The starting design is a nanobody of 115 residues, modelled against a VapC family toxin of a type II toxin-antitoxin system from Alphaproteobacteria. All three CDRs rest against a patch of helix and loop on the toxin.

Target sequence: MMKAPLKGYLLDTVVLVWFINDDPKLSPTVARLIQNTDARVWVSAASAYELSFKYAKGLLPEAEPLVERFKQVKFVYQFEELAISTRAARLAATFERDNTTADPLRNMIAAQAMTEGLVLITVDDCEDLLGLEYLMVGQ

Starting nanobody: EVQLVESGGGLVQAGESLRLSCAASGSIADAEMVGWYRQPPGKQREGVAAIYEAIGAQYAESVKGRFAISKANAKNTVYLQMNSLRPEDTAVYYCKVYIDASSYWGQGTQVTVSS

Computed backbone of the complex, before any changes:
Amino acid sequence: MMKAPLKGYLLDTVVLVWFINDDPKLSPTVARLIQNTDARVWVSAASAYELSFKYAKGLLPEAEPLVERFKQVKFVYQFEELAISTRAARLAATFERDNTTADPLRNMIAAQAMTEGLVLITVDDCEDLLGLEYLMVGQ
Amino acid sequence: EVQLVESGGGLVQAGESLRLSCAASGSIADAEMVGWYRQPPGKQREGVAAIYEAIGAQYAESVKGRFAISKANAKNTVYLQMNSLRPEDTAVYYCKVYIDASSYWGQGTQVTVSS
Repeated sequence: MMKAPLKGYLLDTVVLVWFINDDPKLSPTVARLIQNTDARVWVSAASAYELSFKYAKGLLPEAEPLVERFKQVKFVYQFEELAISTRAARLAATFERDNTTADPLRNMIAAQAMTEGLVLITVDDCEDLLGLEYLMVGQ
Repeated sequence: EVQLVESGGGLVQAGESLRLSCAASGSIADAEMVGWYRQPPGKQREGVAAIYEAIGAQYAESVKGRFAISKANAKNTVYLQMNSLRPEDTAVYYCKVYIDASSYWGQGTQVTVSS
């Protein structure tokens, strides 16, 4: 069993959307972890940008709570916002991740976890990223 | 453009040490990342050790405490000190440098550890 991380968890964008919508692809064990942990749970500015952009274009209507009511969502679940540092952005540029087709936002979130010492909860296999602690989820 | 040449590989017995060198054709002082990867026989290439400018030295769990990465800027060289070698460390070892928004790779050097 994973012990609670000292600095908290960072959710990637897909996990965040699954959690808010009770998507069964996110197991009940992980959903309860996000909901009930004493550790801090962080949401990236990169996720906020991606969700706002896609929602405004009608590409992701299920993002509505995260776009229209983020303050309420943050209060209910005690999510903290994580800004993107230049340190994390420059680290993200060094990654060579297969078949991401230049998805810089996923790399950015992984780099934020590495620079901030957070455990990333993600749908991606990140074994190629030395220095990243992560929990891979979703099936 | 930077060219990388690895050296120092060879055949050793379990428990022995080797030091790999990766000589760069130009300055690596400002590299955002330098690192070592390895490809065991019949397996995918995997990360071994890296120095990230942003977060310092990082190691795969399988080599922590046995391997040490270093960078000598004055010599434009990246090193991997490998102690307490095991047969499962047998692989082709590759050097990587990320600098000036580009990744560069060496050709690899073979390390074989016999029991």

Residues are numbered sequentially along each chain, not by an antibody scheme. Every structure and every shift in binding described here is computed, and none has been checked by experiment.

In CDR1, Glu32 forms a salt bridge with target Arg90, and Met33 lies against target Thr94. In CDR2, Tyr52 and Ile55 cover a hydrophobic patch at target Leu91 and Met114, Ala54 makes a backbone hydrogen bond to target Arg87, and Gln58 rests on target Leu130 and Gly131. In CDR3, Tyr98 sits on target Ala93 and Thr94, while Lys96 and Ser103 join framework Trp105 around target Glu96. Each mutant is built on the baseline, the best design so far, and compared with it.

The first mutant combines Y52M and K96L. Tyr52 touches target Leu91 and Met114, while Lys96 pairs with target Glu96 and hydrogen bonds to the backbone of target Thr94. If both substitutions are applied, binding is predicted to go down. Met52 keeps the tyrosine's contacts and reaches target Leu130, and binder Ala54 now meets target Leu91, but Leu96 only grazes the glutamate. Losing the lysine's polar bonds probably outweighs the added packing.

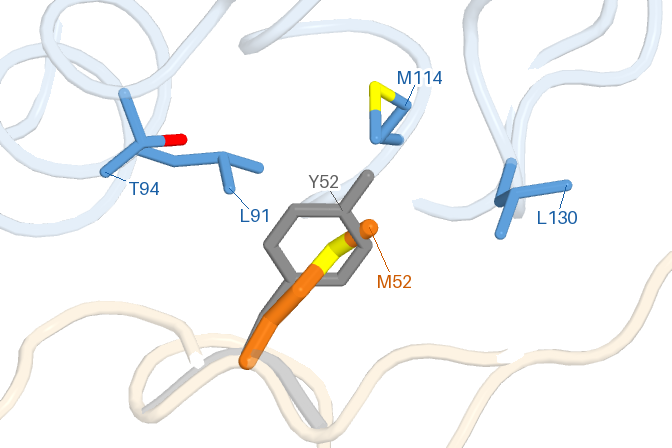
Y52M beside target Leu91, Thr94, Met114 and Leu130, with the old side chain in gray, the new one in orange and target residues in blue. These views use one predicted model apiece and draw its polar contacts as dashes; only those that persist from model to model count as bonds in the text.

Next come I55Q and K96Q, replacing the isoleucine that lies on target Leu91, Met114 and Thr115 and the lysine paired with target Glu96. In terms of predicted binding, the pair makes the nanobody far inferior to the baseline. Gln55 hydrogen bonds to target Arg87 and the Met114 backbone but leaves Leu91, and Gln96 hardly reaches the glutamate. New hydrogen bonds seem poor payment for hydrophobic contact and a salt bridge.

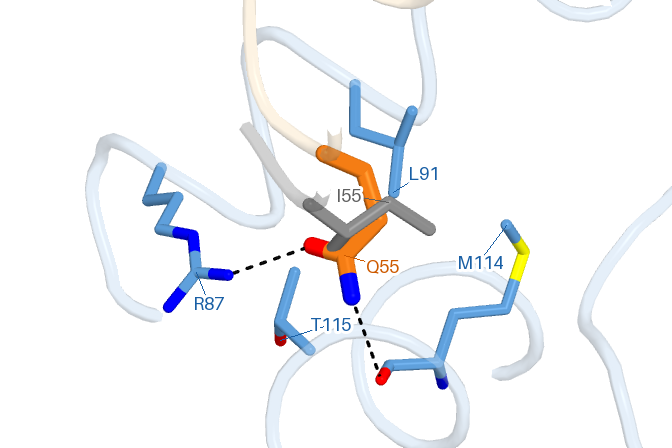
I55Q with target Arg87, Leu91, Met114 and Thr115.

E32K reverses the charge of the residue that pairs with target Arg90. Predicted affinity for this mutant points down. Lys32 places a positive charge near the arginine, which forms a salt bridge with binder Glu53 instead. Because the substitution stands alone, it suggests that position 32 prefers an acid to a base, even with another acid available nearby.

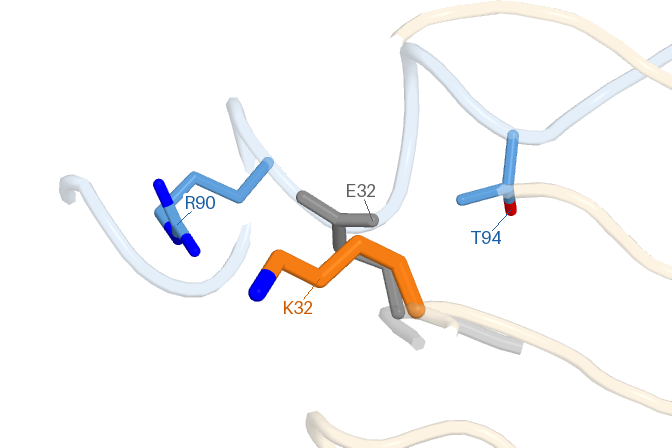
E32K with target Arg90 and Thr94.

A54L enlarges the residue whose backbone bonds to target Arg87, and K96E reverses the charge facing target Glu96. In simulations of the complex, this mutant is predicted to bind much less favorably than the baseline. No reliable placement emerges, so there are no new contacts to read. Repulsion between the glutamates is a plausible cause, though the leucine may also crowd the interface.

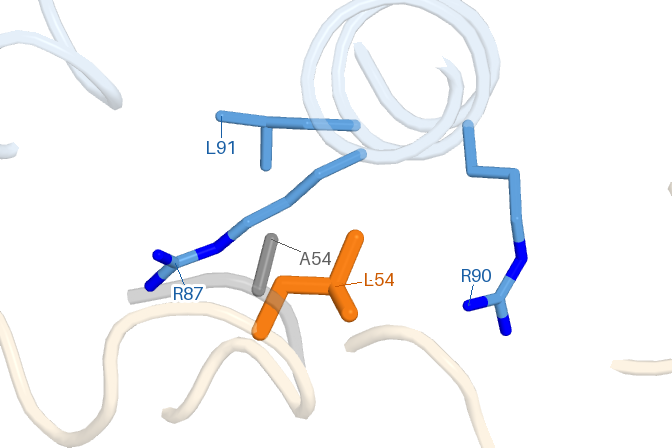
A54L with target Arg87, Arg90 and Leu91.

A50R and Q58L alter Ala50, which just brushes target Leu130, and Gln58, which rests on target Leu130 and Gly131. Together they push predicted binding sharply downward, and the position of the nanobody becomes uncertain. A long, charged arginine may not fit where an alanine sat, but its effect cannot be separated from that of the leucine.

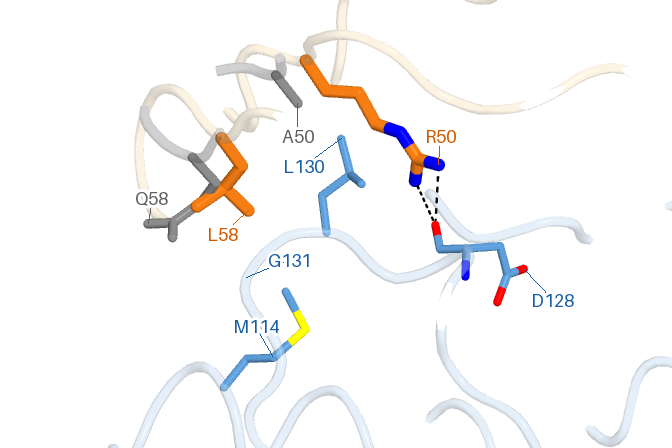
Q58L and A50R with target Met114, Asp128, Leu130 and Gly131.

Y52Q removes the ring lying on target Leu91 and Met114, while A54V adds a branched side chain beside target Arg87. If these are applied, binding is expected to fall steeply. The model cannot settle on a complex. Glutamine is probably a poor cover for a hydrophobic patch, and valine may strain the loop.

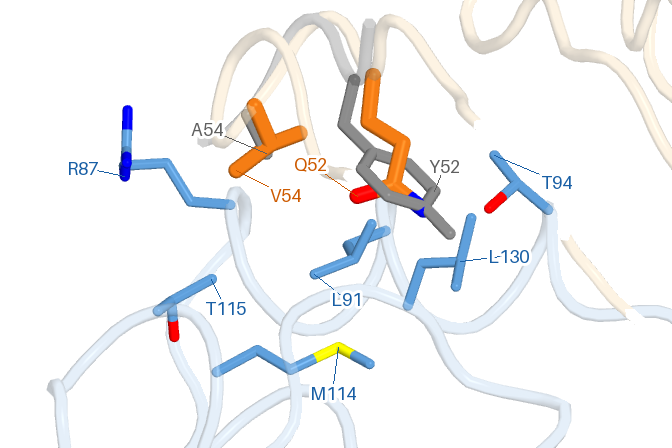
Y52Q and A54V with target Arg87, Leu91, Thr94, Met114, Thr115 and Leu130.

E32D shortens the acid paired with target Arg90. It comes with Y98F, at the tyrosine that covers target Ala93 and Thr94 and hydrogen bonds to the Ala93 backbone. For binding the target, this mutant is predicted to be superior, and it becomes the baseline. Asp32 keeps the salt bridge and Phe98 keeps the packing, although the hydrogen bond disappears and binder Tyr52 loses touch with target Met114. The contacts do not explain the gain, and neither substitution can claim it alone.

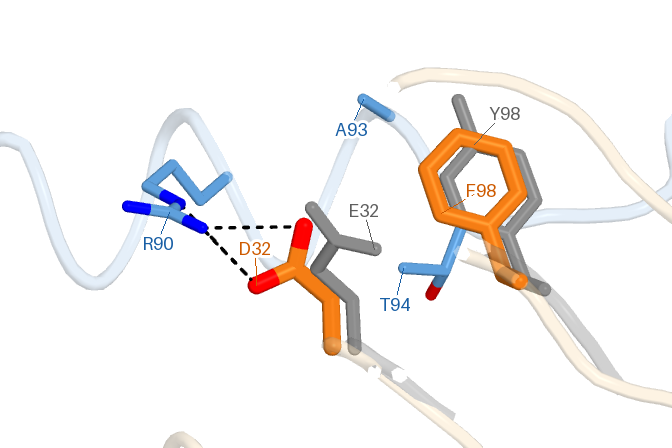
Y98F and E32D with target Arg90, Ala93 and Thr94.

On this background, A54S and I55K change the alanine bonded to target Arg87 and the isoleucine, which now touches target Met114 and Thr115. The computed affinity drops heavily, with no trustworthy model of the complex. Lysine would bring a charge onto a largely nonpolar surface close to the arginine, a likely liability, while the serine's share is unknown.

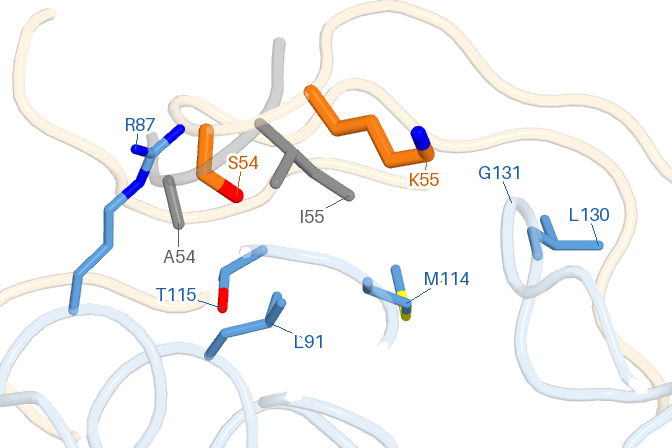
I55K and A54S with target Arg87, Leu91, Met114, Thr115, Leu130 and Gly131.

M33E replaces the methionine lying against target Thr94, and I55V trims the isoleucine on target Met114 and Thr115. In simulation, this mutant is predicted to bind more favorably than the baseline, so both substitutions are carried forward. Glu33 still leans on the threonine, and Val55 touches target Leu91 as well as Met114 and Thr115. The smaller hydrophobic side chain may let the loop seat more closely, but the glutamate could contribute too.

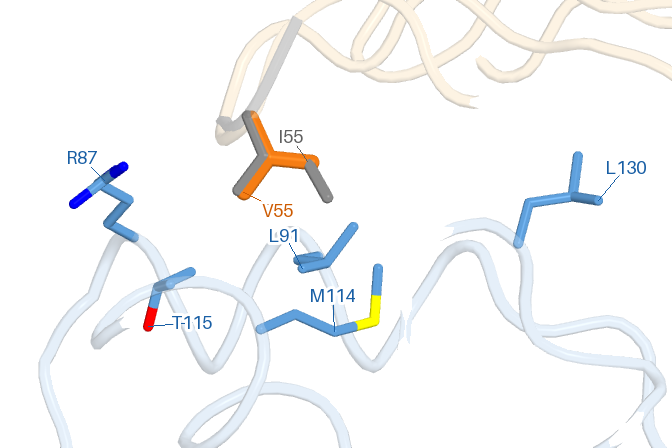
I55V with target Arg87, Leu91, Met114, Thr115 and Leu130.

D32Q neutralizes the partner of target Arg90, and F98L takes away the ring over target Ala93 and Thr94. The net effect is to drive predicted binding a long way down. The mutant has no dependable docked position. Glutamine cannot form a salt bridge and leucine lacks a broad, flat face, so either change could be responsible.

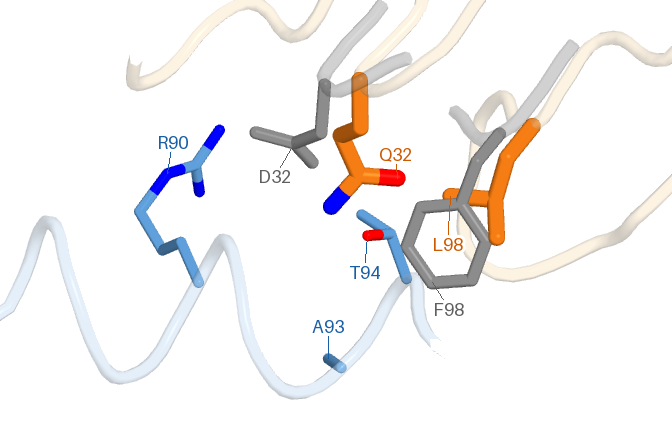
F98L and D32Q with target Arg90, Ala93 and Thr94.

K96H replaces the lysine bonded to target Glu96 and Thr94, while F98Y returns a hydroxyl to the ring on target Ala93 and Thr94. With both applied, binding is predicted to go down greatly. Tyr98 packs as the phenylalanine does, without recovering its earlier hydrogen bond. His96 touches the glutamate but makes neither of the lysine's polar bonds. A shorter, mostly neutral side chain at 96 is the likelier problem, though the hydroxyl may add to it.

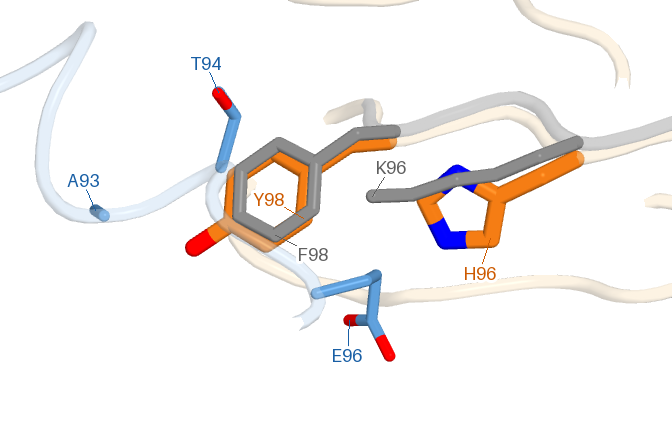
F98Y and K96H with target Ala93, Thr94 and Glu96.

E33D shortens the acid resting on target Thr94 by one methylene group. As a binder, the mutant is expected to be far inferior to the baseline. Asp33 still meets the threonine, but binder Val55 loses contact with target Leu91. The charge is unchanged, so length appears to matter: both methionine and glutamate offer more nonpolar chain to lean on. These small contact changes only partly account for so large a loss.

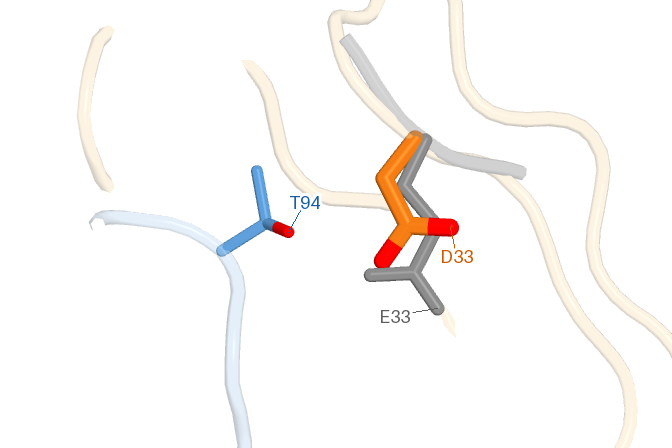
E33D with target Thr94.

V55R and F98N put polar side chains in place of the valine on target Leu91, Met114 and Thr115 and the phenylalanine on target Ala93 and Thr94. Predicted affinity points steeply down, and no convincing complex forms in the model. Stripping hydrophobic packing from both places probably leaves too little to hold the nanobody in position.

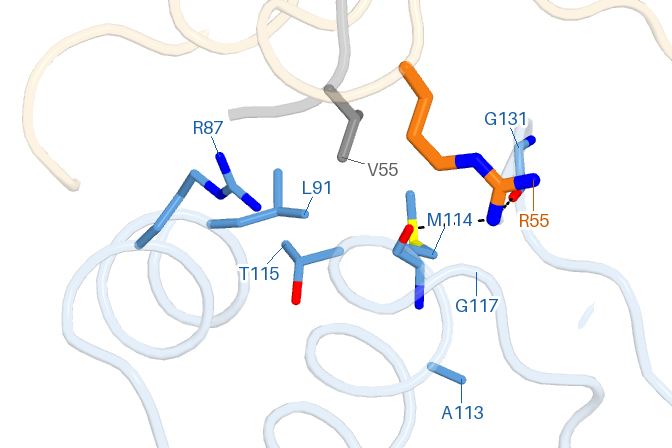
V55R with target Arg87, Leu91, Ala113, Met114, Thr115, Gly117 and Gly131.

V55P changes the same valine, and S103T adds a methyl group to the serine that hydrogen bonds to target Glu96. In simulations, this mutant is computed to bind far less favorably than the baseline, and its placement is unresolved. Proline is nonpolar, but it restricts the backbone and may distort CDR2. The threonine is not tested separately.

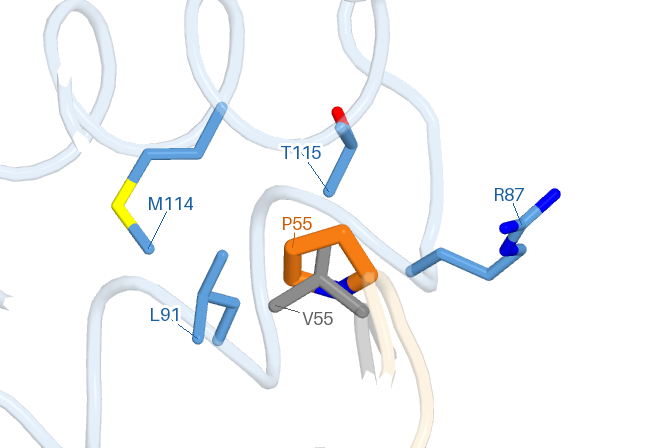
V55P with target Arg87, Leu91, Met114 and Thr115.

Y59K alters a tyrosine that only skims target Leu130 and Gly131, and K96Q again replaces the lysine bonded to target Glu96 and Thr94. In short, they push computed binding strongly downward. Lys59 stays as peripheral as the tyrosine, while Gln96 loses both the salt bridge and the backbone hydrogen bond. The evidence points toward position 96, since every mutant lacking that lysine is predicted to bind worse, although each also carries another substitution.

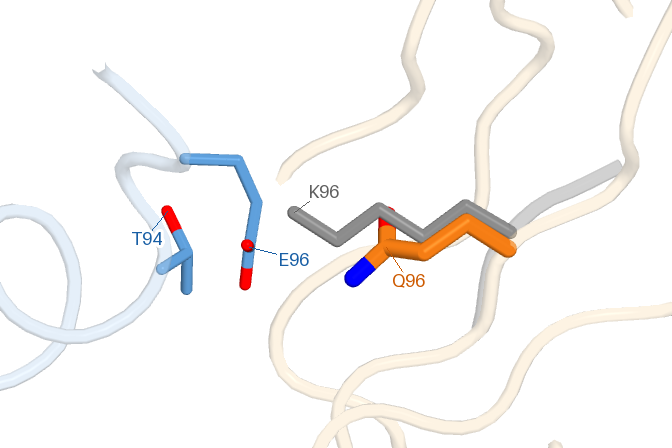
K96Q with target Thr94 and Glu96.

S103R puts a long, basic side chain in place of the serine that hydrogen bonds to target Glu96. If it is applied, binding is predicted to go up, and this mutant becomes the baseline. Arg103 lies against the glutamate, forms a salt bridge with it, and hydrogen bonds to the backbone of target Ala93, Thr94 and Phe95. Binder framework Tyr37 also comes into contact with the glutamate. Here the gain belongs to a single substitution, probably because arginine can both match the acid and reach the carbonyl oxygens exposed where the target helix ends.

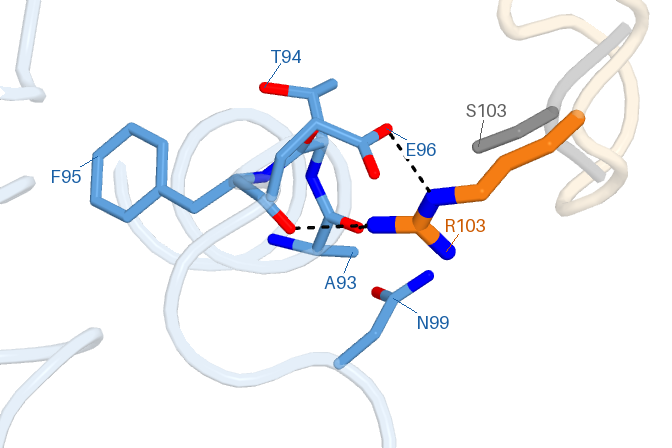
S103R with target Ala93, Thr94, Phe95, Glu96 and Asn99.

The best design overall carries E32D, M33E, I55V, Y98F and S103R. It is predicted to bind far better than the starting nanobody, and its interface is modelled with confidence.

Final nanobody: EVQLVESGGGLVQAGESLRLSCAASGSIADADEVGWYRQPPGKQREGVAAIYEAVGAQYAESVKGRFAISKANAKNTVYLQMNSLRPEDTAVYYCKVFIDASRYWGQGTQVTVSS

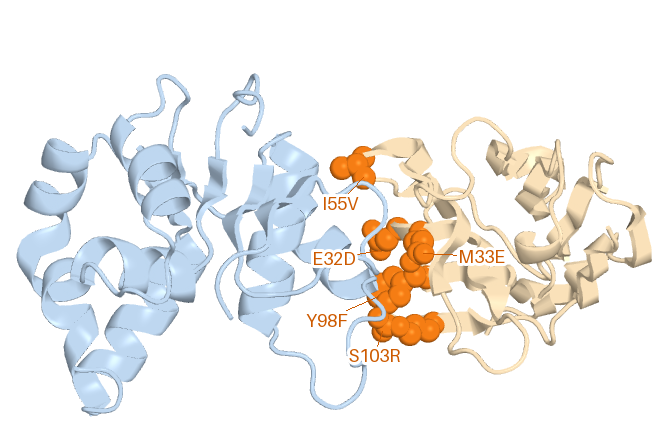
The whole final complex, with the target in pale blue, the binder in pale orange and the side chains that differ from the start as orange spheres.

For this target, the predictions favor matched charges on either side of a hydrophobic center. Target Glu96 and the backbone leading up to it are best met by long, basic side chains, Lys96 and Arg103, supported by binder Tyr37 and Trp105. Target Arg90 calls for an acid at binder position 32. Between them, the models favor an aromatic ring at 98 over target Ala93 and Thr94, glutamate rather than aspartate at 33, and a compact hydrophobic residue such as valine at 55 on target Leu91, Met114 and Thr115. Binder Tyr52, Ala54 and Gln58 are best left in place, though they are only ever changed alongside other residues.

The clearest things to avoid are a positive charge at binder position 32 and an aspartate at 33. On the evidence of paired substitutions, the predictions also disfavor replacing Lys96, placing a polar residue or proline at 55, and giving up the ring at 98.